User: The target is L-2-amino-thiazoline-4-carboxylic acid hydrolase from Oscillospiraceae, possibly a single domain of it: MEPIKPKQYLDDEHVTDFRSATEHRATWMYLLVDEARKRGLDPEFARDAIYRCGCFHRSQKPETDSLKDYCESVFHQIGRKVFEQEVDITEDQATVVFHYCPLVAAWQKQTDDPEYIKLLCDMAMDGDRGMFSDPSLEFHLDQTIAGGCDSCIVRVTPKR

The starting design is an 85-residue minibinder: SKIEEFMSEFMDIMYDLKQAESEEEADEVLEQFEDLMDDMRKEIKKAEKNGDEDYASILKALFLFFAEQFLYYFSISYAKVKINN

The predicted pose of the binder on its target:
């Protein structure tokens, strides 16, 4: 997998700074998982912690029955620039296409192993699964950049 | 010190973010934070030019901490104004 590069907001110093902060978080995750793996833990040990973090983020937000309002709060304006998102949110569904991922970019500085990057990406998505853990919602990860696609596609739909 | 000044500015920004009652107010706080980022970036470059590596490292660590904290609370503030208003 070739190193990914952002294509938008390249002259925006604030977006660059927020991307750096996001990369820092991804680097911490990588190194902590790597050190645990060296000590005999399966890398996937962290999934429950990441999921619980997402649930904690959800718990800090007000209760709502509105899929649209909640999704707009998660996919806010800063994140839209940092991840180069195309966002379509209605009362009935959110579809978000990510054209860049600072997490993948950071992990590519640590390893050449595309299967491991794919695993790390799926583990990081447990945070999103936690943020969308409300029983009335379904979280869908249709494709990822880490999986070899040109974009990540995330959908949030009502649970029937 | 500059670090104390940056910390004080950050704390004021975070207070204003928690008090925001509209998307427009939250956007104004984002602009305040972007100004702080600019000021810190200038101080980091100055520290690097002067060869003050310890000072530059402290500033960079603080900068990343502020950005991560701001991203988290900005999401919460936007949720509050979207859902409670």
């Amino acid at each position: 997998m070739e190193p990914i590069k952002p294509k938008q907001y390249l002259d925006d110093e604030h977006v660059t700074d927020f991307r750096s902060a996001t990369e820092h978080r991804a680097t911490w995750m990588y190194l902590l998982v790597d050190e645990a793996r060296k000590r005999g833990l399966d890398p996937e040990f962290a999934r429950d912690a990441i999921y619980r973090c997402g649930c904690f983020h959800r718990s800090q937000k007000p209760e709502t029955d509105s899929l649209k309002d909640y999704c707009e709060s998660v996919f806010h304006q800063i994140g839209r620039k940092v991840f180069e998102q195309e966002v379509d949110i209605t009362e009935d569904q959110a579809t978000v296409v990510f054209h860049y991922c600072p997490l993948v970019a950071a992990w590519q500085k640590q390893t050449d192993d595309p299967e491991y990057i794919k695993l790390l990406c799926d583990m990081a998505m447990d945070g999103d699964r936690g943020m969308f853990s409300d029983p009335s919602l379904e979280f869908h990860l249709d494709q990822t950049i880490a999986g070899g696609c040109d974009s990540c596609i995330v959908r949030v739909t009502p649970k029937r | 010190s500059k670090i104390e000044e940056f910390m004080s500015e950050f704390m004021d920004i975070m207070y204003d973010l928690k008090q925001a009652e509209s998307e427009e107010e939250a956007d104004e706080v984002l602009e305040q934070f972007e100004d702080l980022m600019d000021d810190m970036r200038k101080e980091i470059k100055k520290a690097e030019k002067n060869g003050d590596e310890d000072y530059a490292s402290i500033l960079k660590a603080l900068f990343l901490f502020f950005a991560e904290q701001f991203l988290y609370y900005f999401s919460i503030s936007y949720a509050k104004v979207k859902i409670n208003n």

How does it sit on the target?

Reply: All structures and binding outcomes here are computed, not measured. The binder uses its second and third helices. The second lies against target E13, H14, D17 and F18 and reaches target Q77. The third sets F70, L71 and F74 against target I78, and its far end runs along the target's loop around K61 and P62. At each step, the best design so far is the parent.

User: What is the expected binding outcome of R to E at position 41 of the binder?

Reply: Probably greatly diminished binding, so the parent stays. R41, in the second helix, forms salt bridges with target E13 and D17. The variant has no reliable pose, plausibly because glutamate replaces that attraction with repulsion.

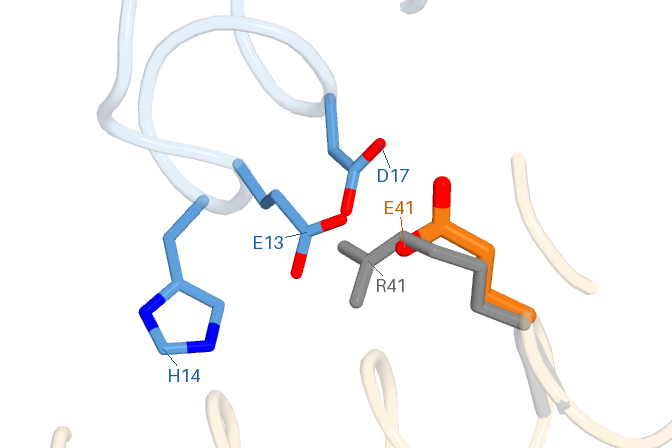
R to E at position 41, laid onto the parent's pose near target E13, H14 and D17, with the old side chain gray, the new one orange and target residues blue. Dashes in these pictures mark polar contacts in a single prediction; a bond that most other predictions lack is treated as absent in the text.

User: Weaker or stronger: the binder with E to K at position 34?

Reply: Stronger, by prediction, and this becomes the parent. Both side chains rest against target H14 in the same way, with a hydrogen bond involving the backbone, so contacts don't explain the gain. A positive charge may better suit the neighborhood of target E13 and D17.

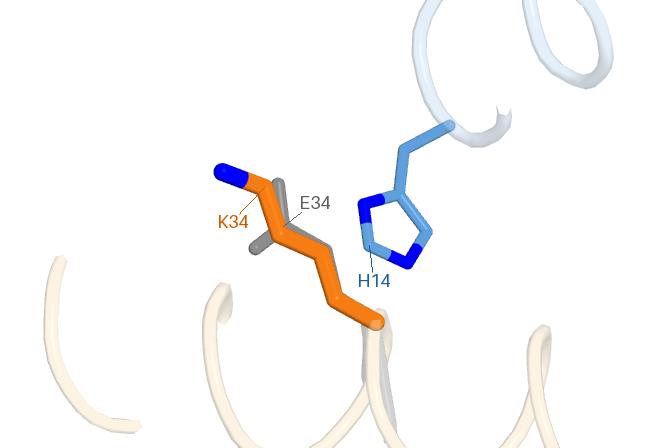
E to K at position 34, beside target H14.

User: Does K to I at position 45 do anything to binding at all?

Reply: Yes, it is predicted to weaken it sharply, and it is dropped. K45, in the second helix, has no lasting contact with the target, yet with isoleucine the binder finds no dependable pose. Lysine may offer longer-range attraction to the acidic patch or support the helix.

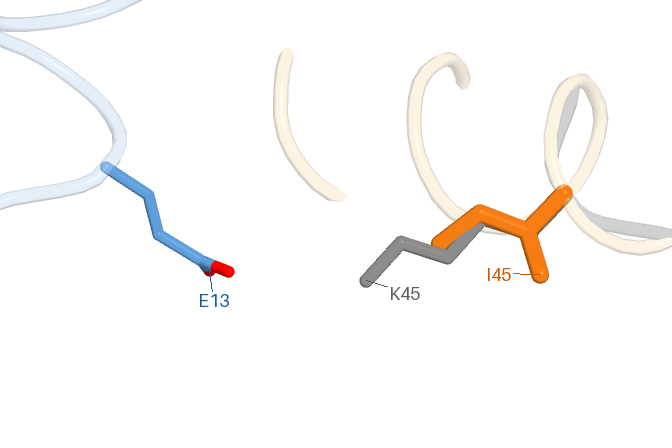
K to I at position 45, laid onto the parent's pose near target E13.

User: State how M to Q at position 37 alters the interaction with the target.

Reply: The modelled interaction is enhanced, and Q37 is carried forward. Glutamine touches target H14, D17 and F18, just as methionine does. The contacts give no reason, but an amide of similar length may fit this partly polar surface better.

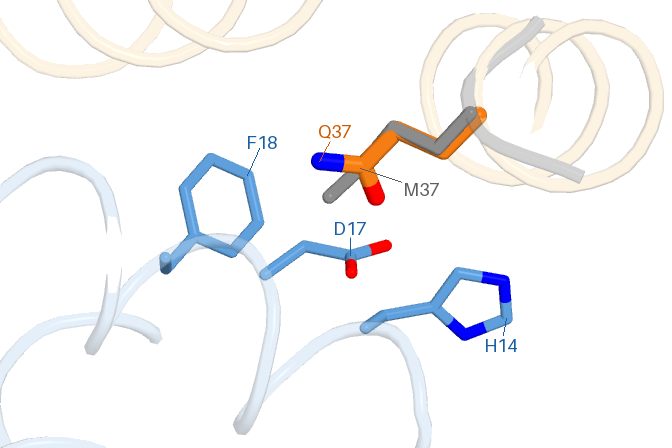
M to Q at position 37, with target H14, D17 and F18.

User: Does R to Y at position 41 undermine what the parent already does well?

Reply: Yes, severely in the prediction, so R41 stays. Tyrosine cannot form arginine's salt bridges to target E13 and D17, and no convincing pose emerges. Since a neutral residue fares badly too, the positive charge itself seems to matter.

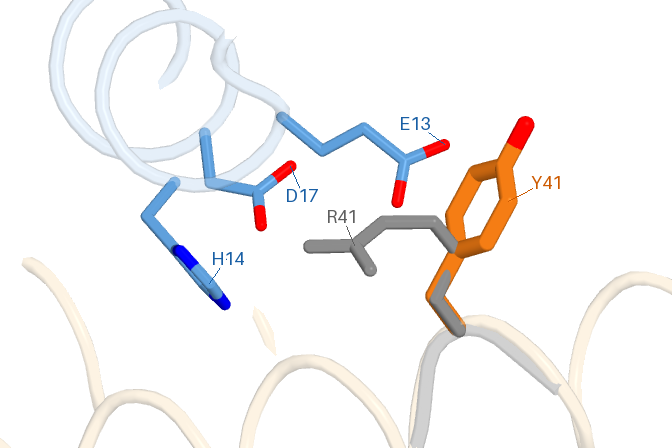
R to Y at position 41, laid onto the parent's pose near target E13, H14 and D17.

User: What should we expect from S to Q at position 75?

Reply: Probably diminished binding, and the substitution is set aside. S75, in the third helix, hydrogen-bonds to target K61. Glutamine does too and adds a bond involving the backbone, while binder Y78 gains contact with target H76. These contacts don't account for the loss, though the longer side chain may be awkward to accommodate.

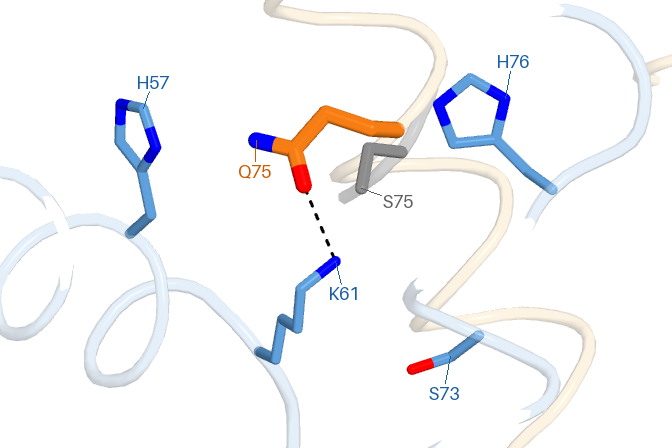
S to Q at position 75, with target H57, K61, S73 and H76.

User: Is the binder weaker or stronger with F to K at position 63?

Reply: Predicted to be stronger, making this the new parent. F63, in the third helix, lays a nonpolar ring against target D17. Lysine keeps that contact and adds a salt bridge, the likely source of the gain. Elsewhere, binder E68, Y78 and I83 pick up target H24, H76 and D69 respectively, while binder Q37 leaves target F18.

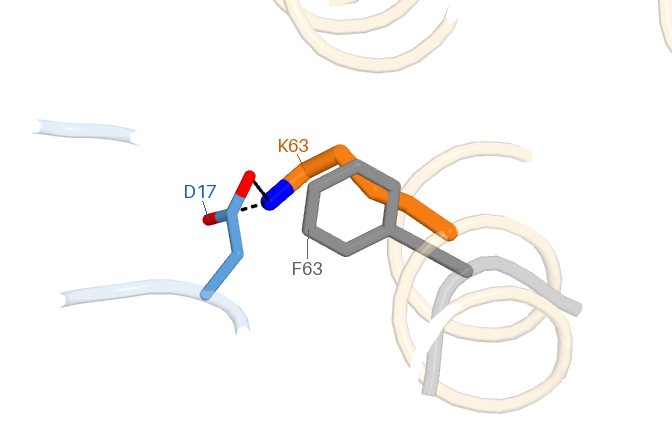
F to K at position 63, beside target D17.

User: Do L to V at position 64, E to D at position 68 and K to M at position 82 together affect binding?

Reply: Yes, they weaken predicted binding, and none is kept. L64 covers target S20, A21 and H24, whereas valine reaches only H24. D68 trades glutamate's contacts with target A21 and H24 for a salt bridge to target R25. M82 still touches target E72 but cannot form lysine's salt bridge. Shorter reach or lost charge could be responsible, and the effects can't be separated.

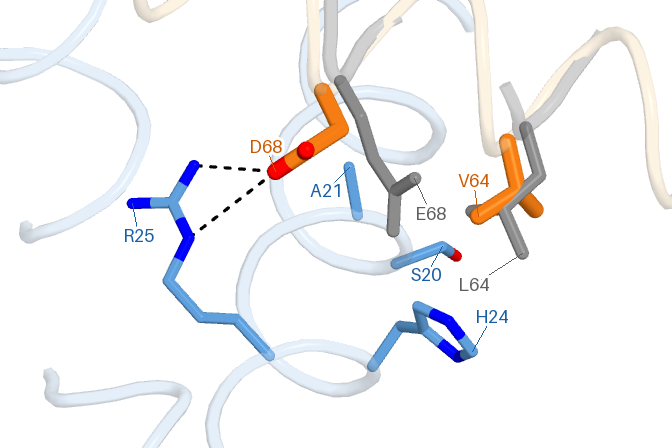
L to V at position 64 and E to D at position 68, with target S20, A21, H24 and R25.

User: How do K to S at position 34, Q to W at position 37 and I to Y at position 83 alter the interaction?

Reply: The computed interaction is greatly diminished, so the parent stands. In the parent, K34 and Q37 lie against target H14, Q37 also meets target D17, and I83 touches target P62, T64 and D69. The variant has no trustworthy pose. It removes a positive charge and adds bulky rings, but no single substitution can be blamed.

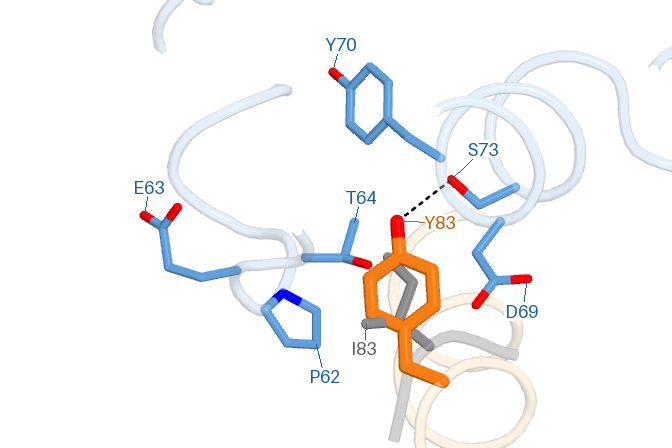
I to Y at position 83, with target P62, E63, T64, D69, Y70 and S73.

User: Does F to M at position 74 undercut the parent?

Reply: Yes, binding is expected to weaken, and F74 stays. Its ring, in the third helix, spans target H76, Q77 and I78, while methionine holds only I78. Binder Y78 picks up target Q77 as binder L30 loses it. A broad, flat side chain seems to cover this patch better than a flexible one.

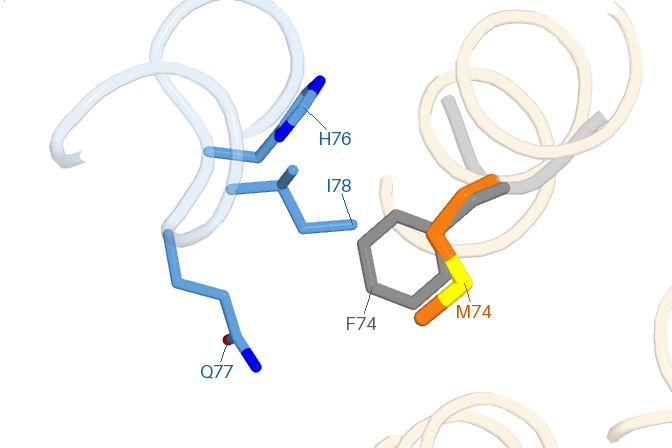
F to M at position 74, with target H76, Q77 and I78.

User: What is the expected outcome of A to Y at position 79?

Reply: Probably much weaker binding, so alanine remains. A79, late in the third helix, touches target K61. Tyrosine also reaches target P62, T64, Y70 and S73 and hydrogen-bonds to the backbone of P62, while binder I83 loses target D69. The added contacts don't explain the drop; perhaps the rigid ring fits only with strain.

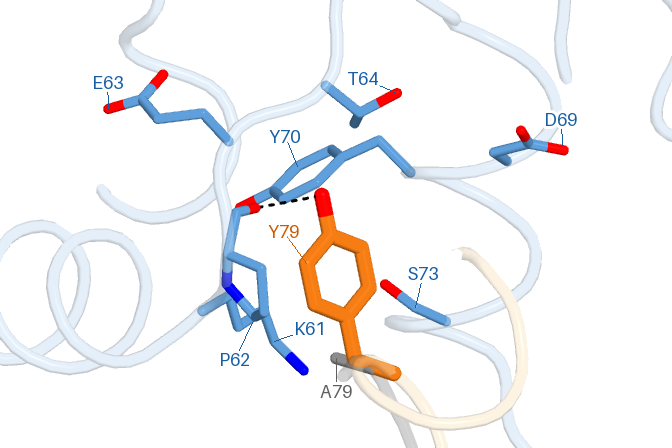
A to Y at position 79, with target K61, P62, E63, T64, D69, Y70 and S73.

User: Weaker or stronger: K to Q at position 34, Q to F at position 37 and E to Q at position 68?

Reply: Far weaker in the prediction, and all are discarded. Q34 keeps lysine's contacts with target H14 but lacks its charge. F37 loses target H14 and retains D17, and Q68 loses target H24 and retains A21. Reduced contact with these histidines may contribute, though no substitution is isolated.

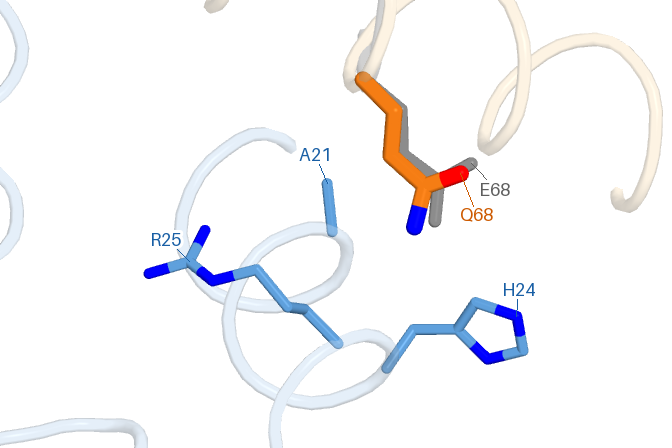
E to Q at position 68, with target A21, H24 and R25.

User: Do S to G at position 1 and A to L at position 26 do anything to binding?

Reply: Yes, they strengthen predicted binding, and both enter the parent. Neither the chain's first residue nor position 26, in the second helix, holds a contact with the target before or after. Binder A79, K82 and I83 now meet target S73, while binder K82 loses target E72 and binder A67 loses target F18. The effect is presumably indirect, through how the helices sit.

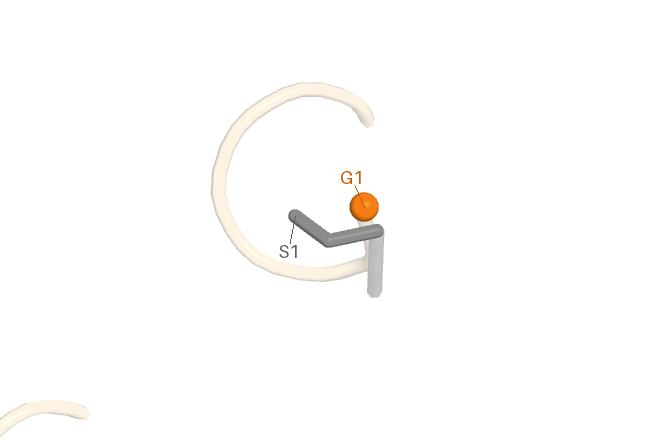
S to G at position 1, with no target residue close enough to be drawn.

User: State how D to G at position 35, I to A at position 58 and Y to H at position 78 alter the interaction.

Reply: It is predicted to be enhanced, and this variant becomes the parent. Positions 35 and 58, in the second and third helices, stay clear of the target. H78 keeps tyrosine's contacts with target S73 and H76 and adds a hydrogen bond to the backbone of target E72. Binder K34 and Q37 regain contacts with target H14, and binder A67 with target F18. The new bond may help, as may shedding a negative charge, but the credit is shared.

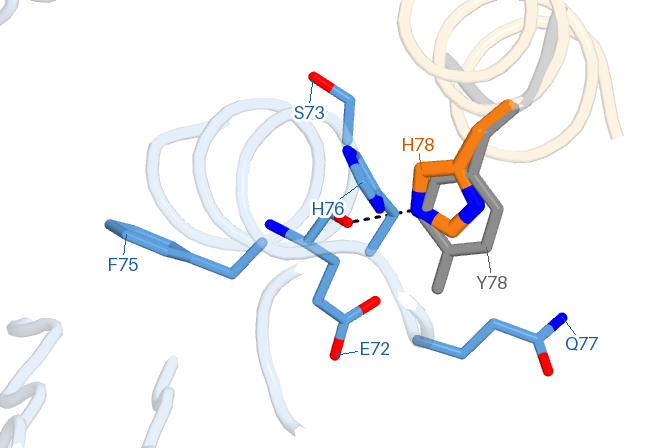
Y to H at position 78, with target E72, S73, F75, H76 and Q77.

User: Does A to L at position 79 undermine the parent?

Reply: No, it keeps pace in the prediction, and the parent is retained. Leucine extends alanine's contacts with target K61 and S73 to P62, T64, D69 and Y70. Gains elsewhere, including a hydrogen bond from binder S75 to target K61, come with losses: binder D27 and L30 release target Q77, and binder L64 releases target H24. These may cancel. The site seems to tolerate leucine better than tyrosine without rewarding bulk.

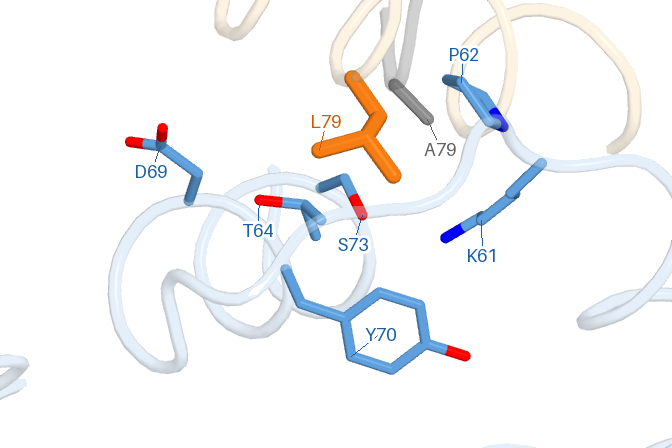
A to L at position 79, with target K61, P62, T64, D69, Y70 and S73.

User: What is the expected outcome of D to K at position 27, R to Y at position 41 and H to Q at position 78?

Reply: Probably greatly diminished binding, so none is adopted. K27 loses aspartate's hydrogen bond to target Q77, and Y41 loses the salt bridges to target E13 and D17. Q78 keeps target S73 but gives up H76 and the bond to E72's backbone. Tyrosine at position 41 is very damaging alone, so it could account for much of this.

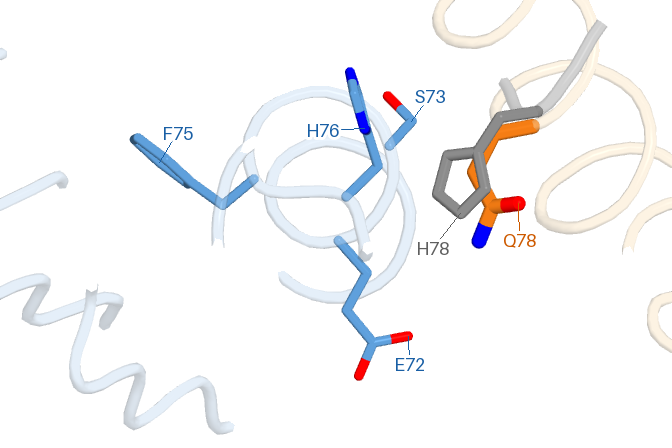
H to Q at position 78, with target E72, S73, F75 and H76.

User: Which design is best overall?

Reply: The current parent, which differs from the start by G1, L26, K34, G35, Q37, A58, K63 and H78. It has a confidently modelled interface and far better predicted binding than the starting design: GKIEEFMSEFMDIMYDLKQAESEEELDEVLEQFKGLQDDMRKEIKKAEKNGDEDYASALKALKLFFAEQFLYYFSISHAKVKINN

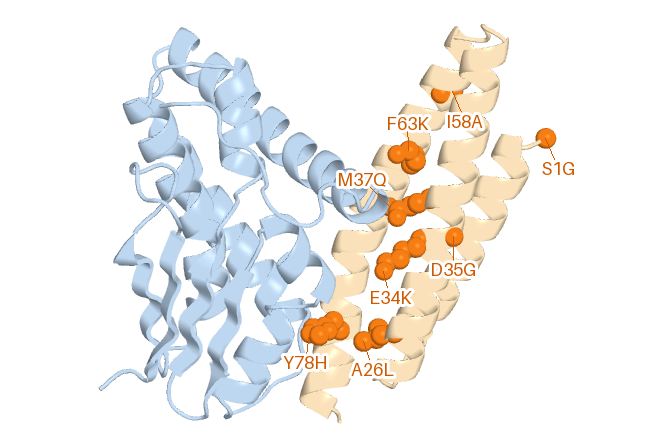
The whole final complex, with the target pale blue, the binder pale orange and side chains that differ from the start as orange spheres.

User: What does this target want from a binder?

Reply: The predictions favor positive charge facing target E13 and D17, supplied by binder R41 and K63. They also favor lysine at binder positions 34 and 45, and glutamine at 37 beside target H14. Binder F33, A67, F70 and L71 provide nonpolar cover for target F18, and the ring of F74 spans target H76 to I78. With less certainty, they favor binder L64 and E68 reaching target A21 and H24, D27 bonding to target Q77, and H78 bonding to the backbone of target E72.

They argue against glutamate or tyrosine at binder position 41, isoleucine at 45, methionine at 74, glutamine at 75 and tyrosine at 79. Small side chains suffice at 75 and 79, where extra contacts bring no predicted gain.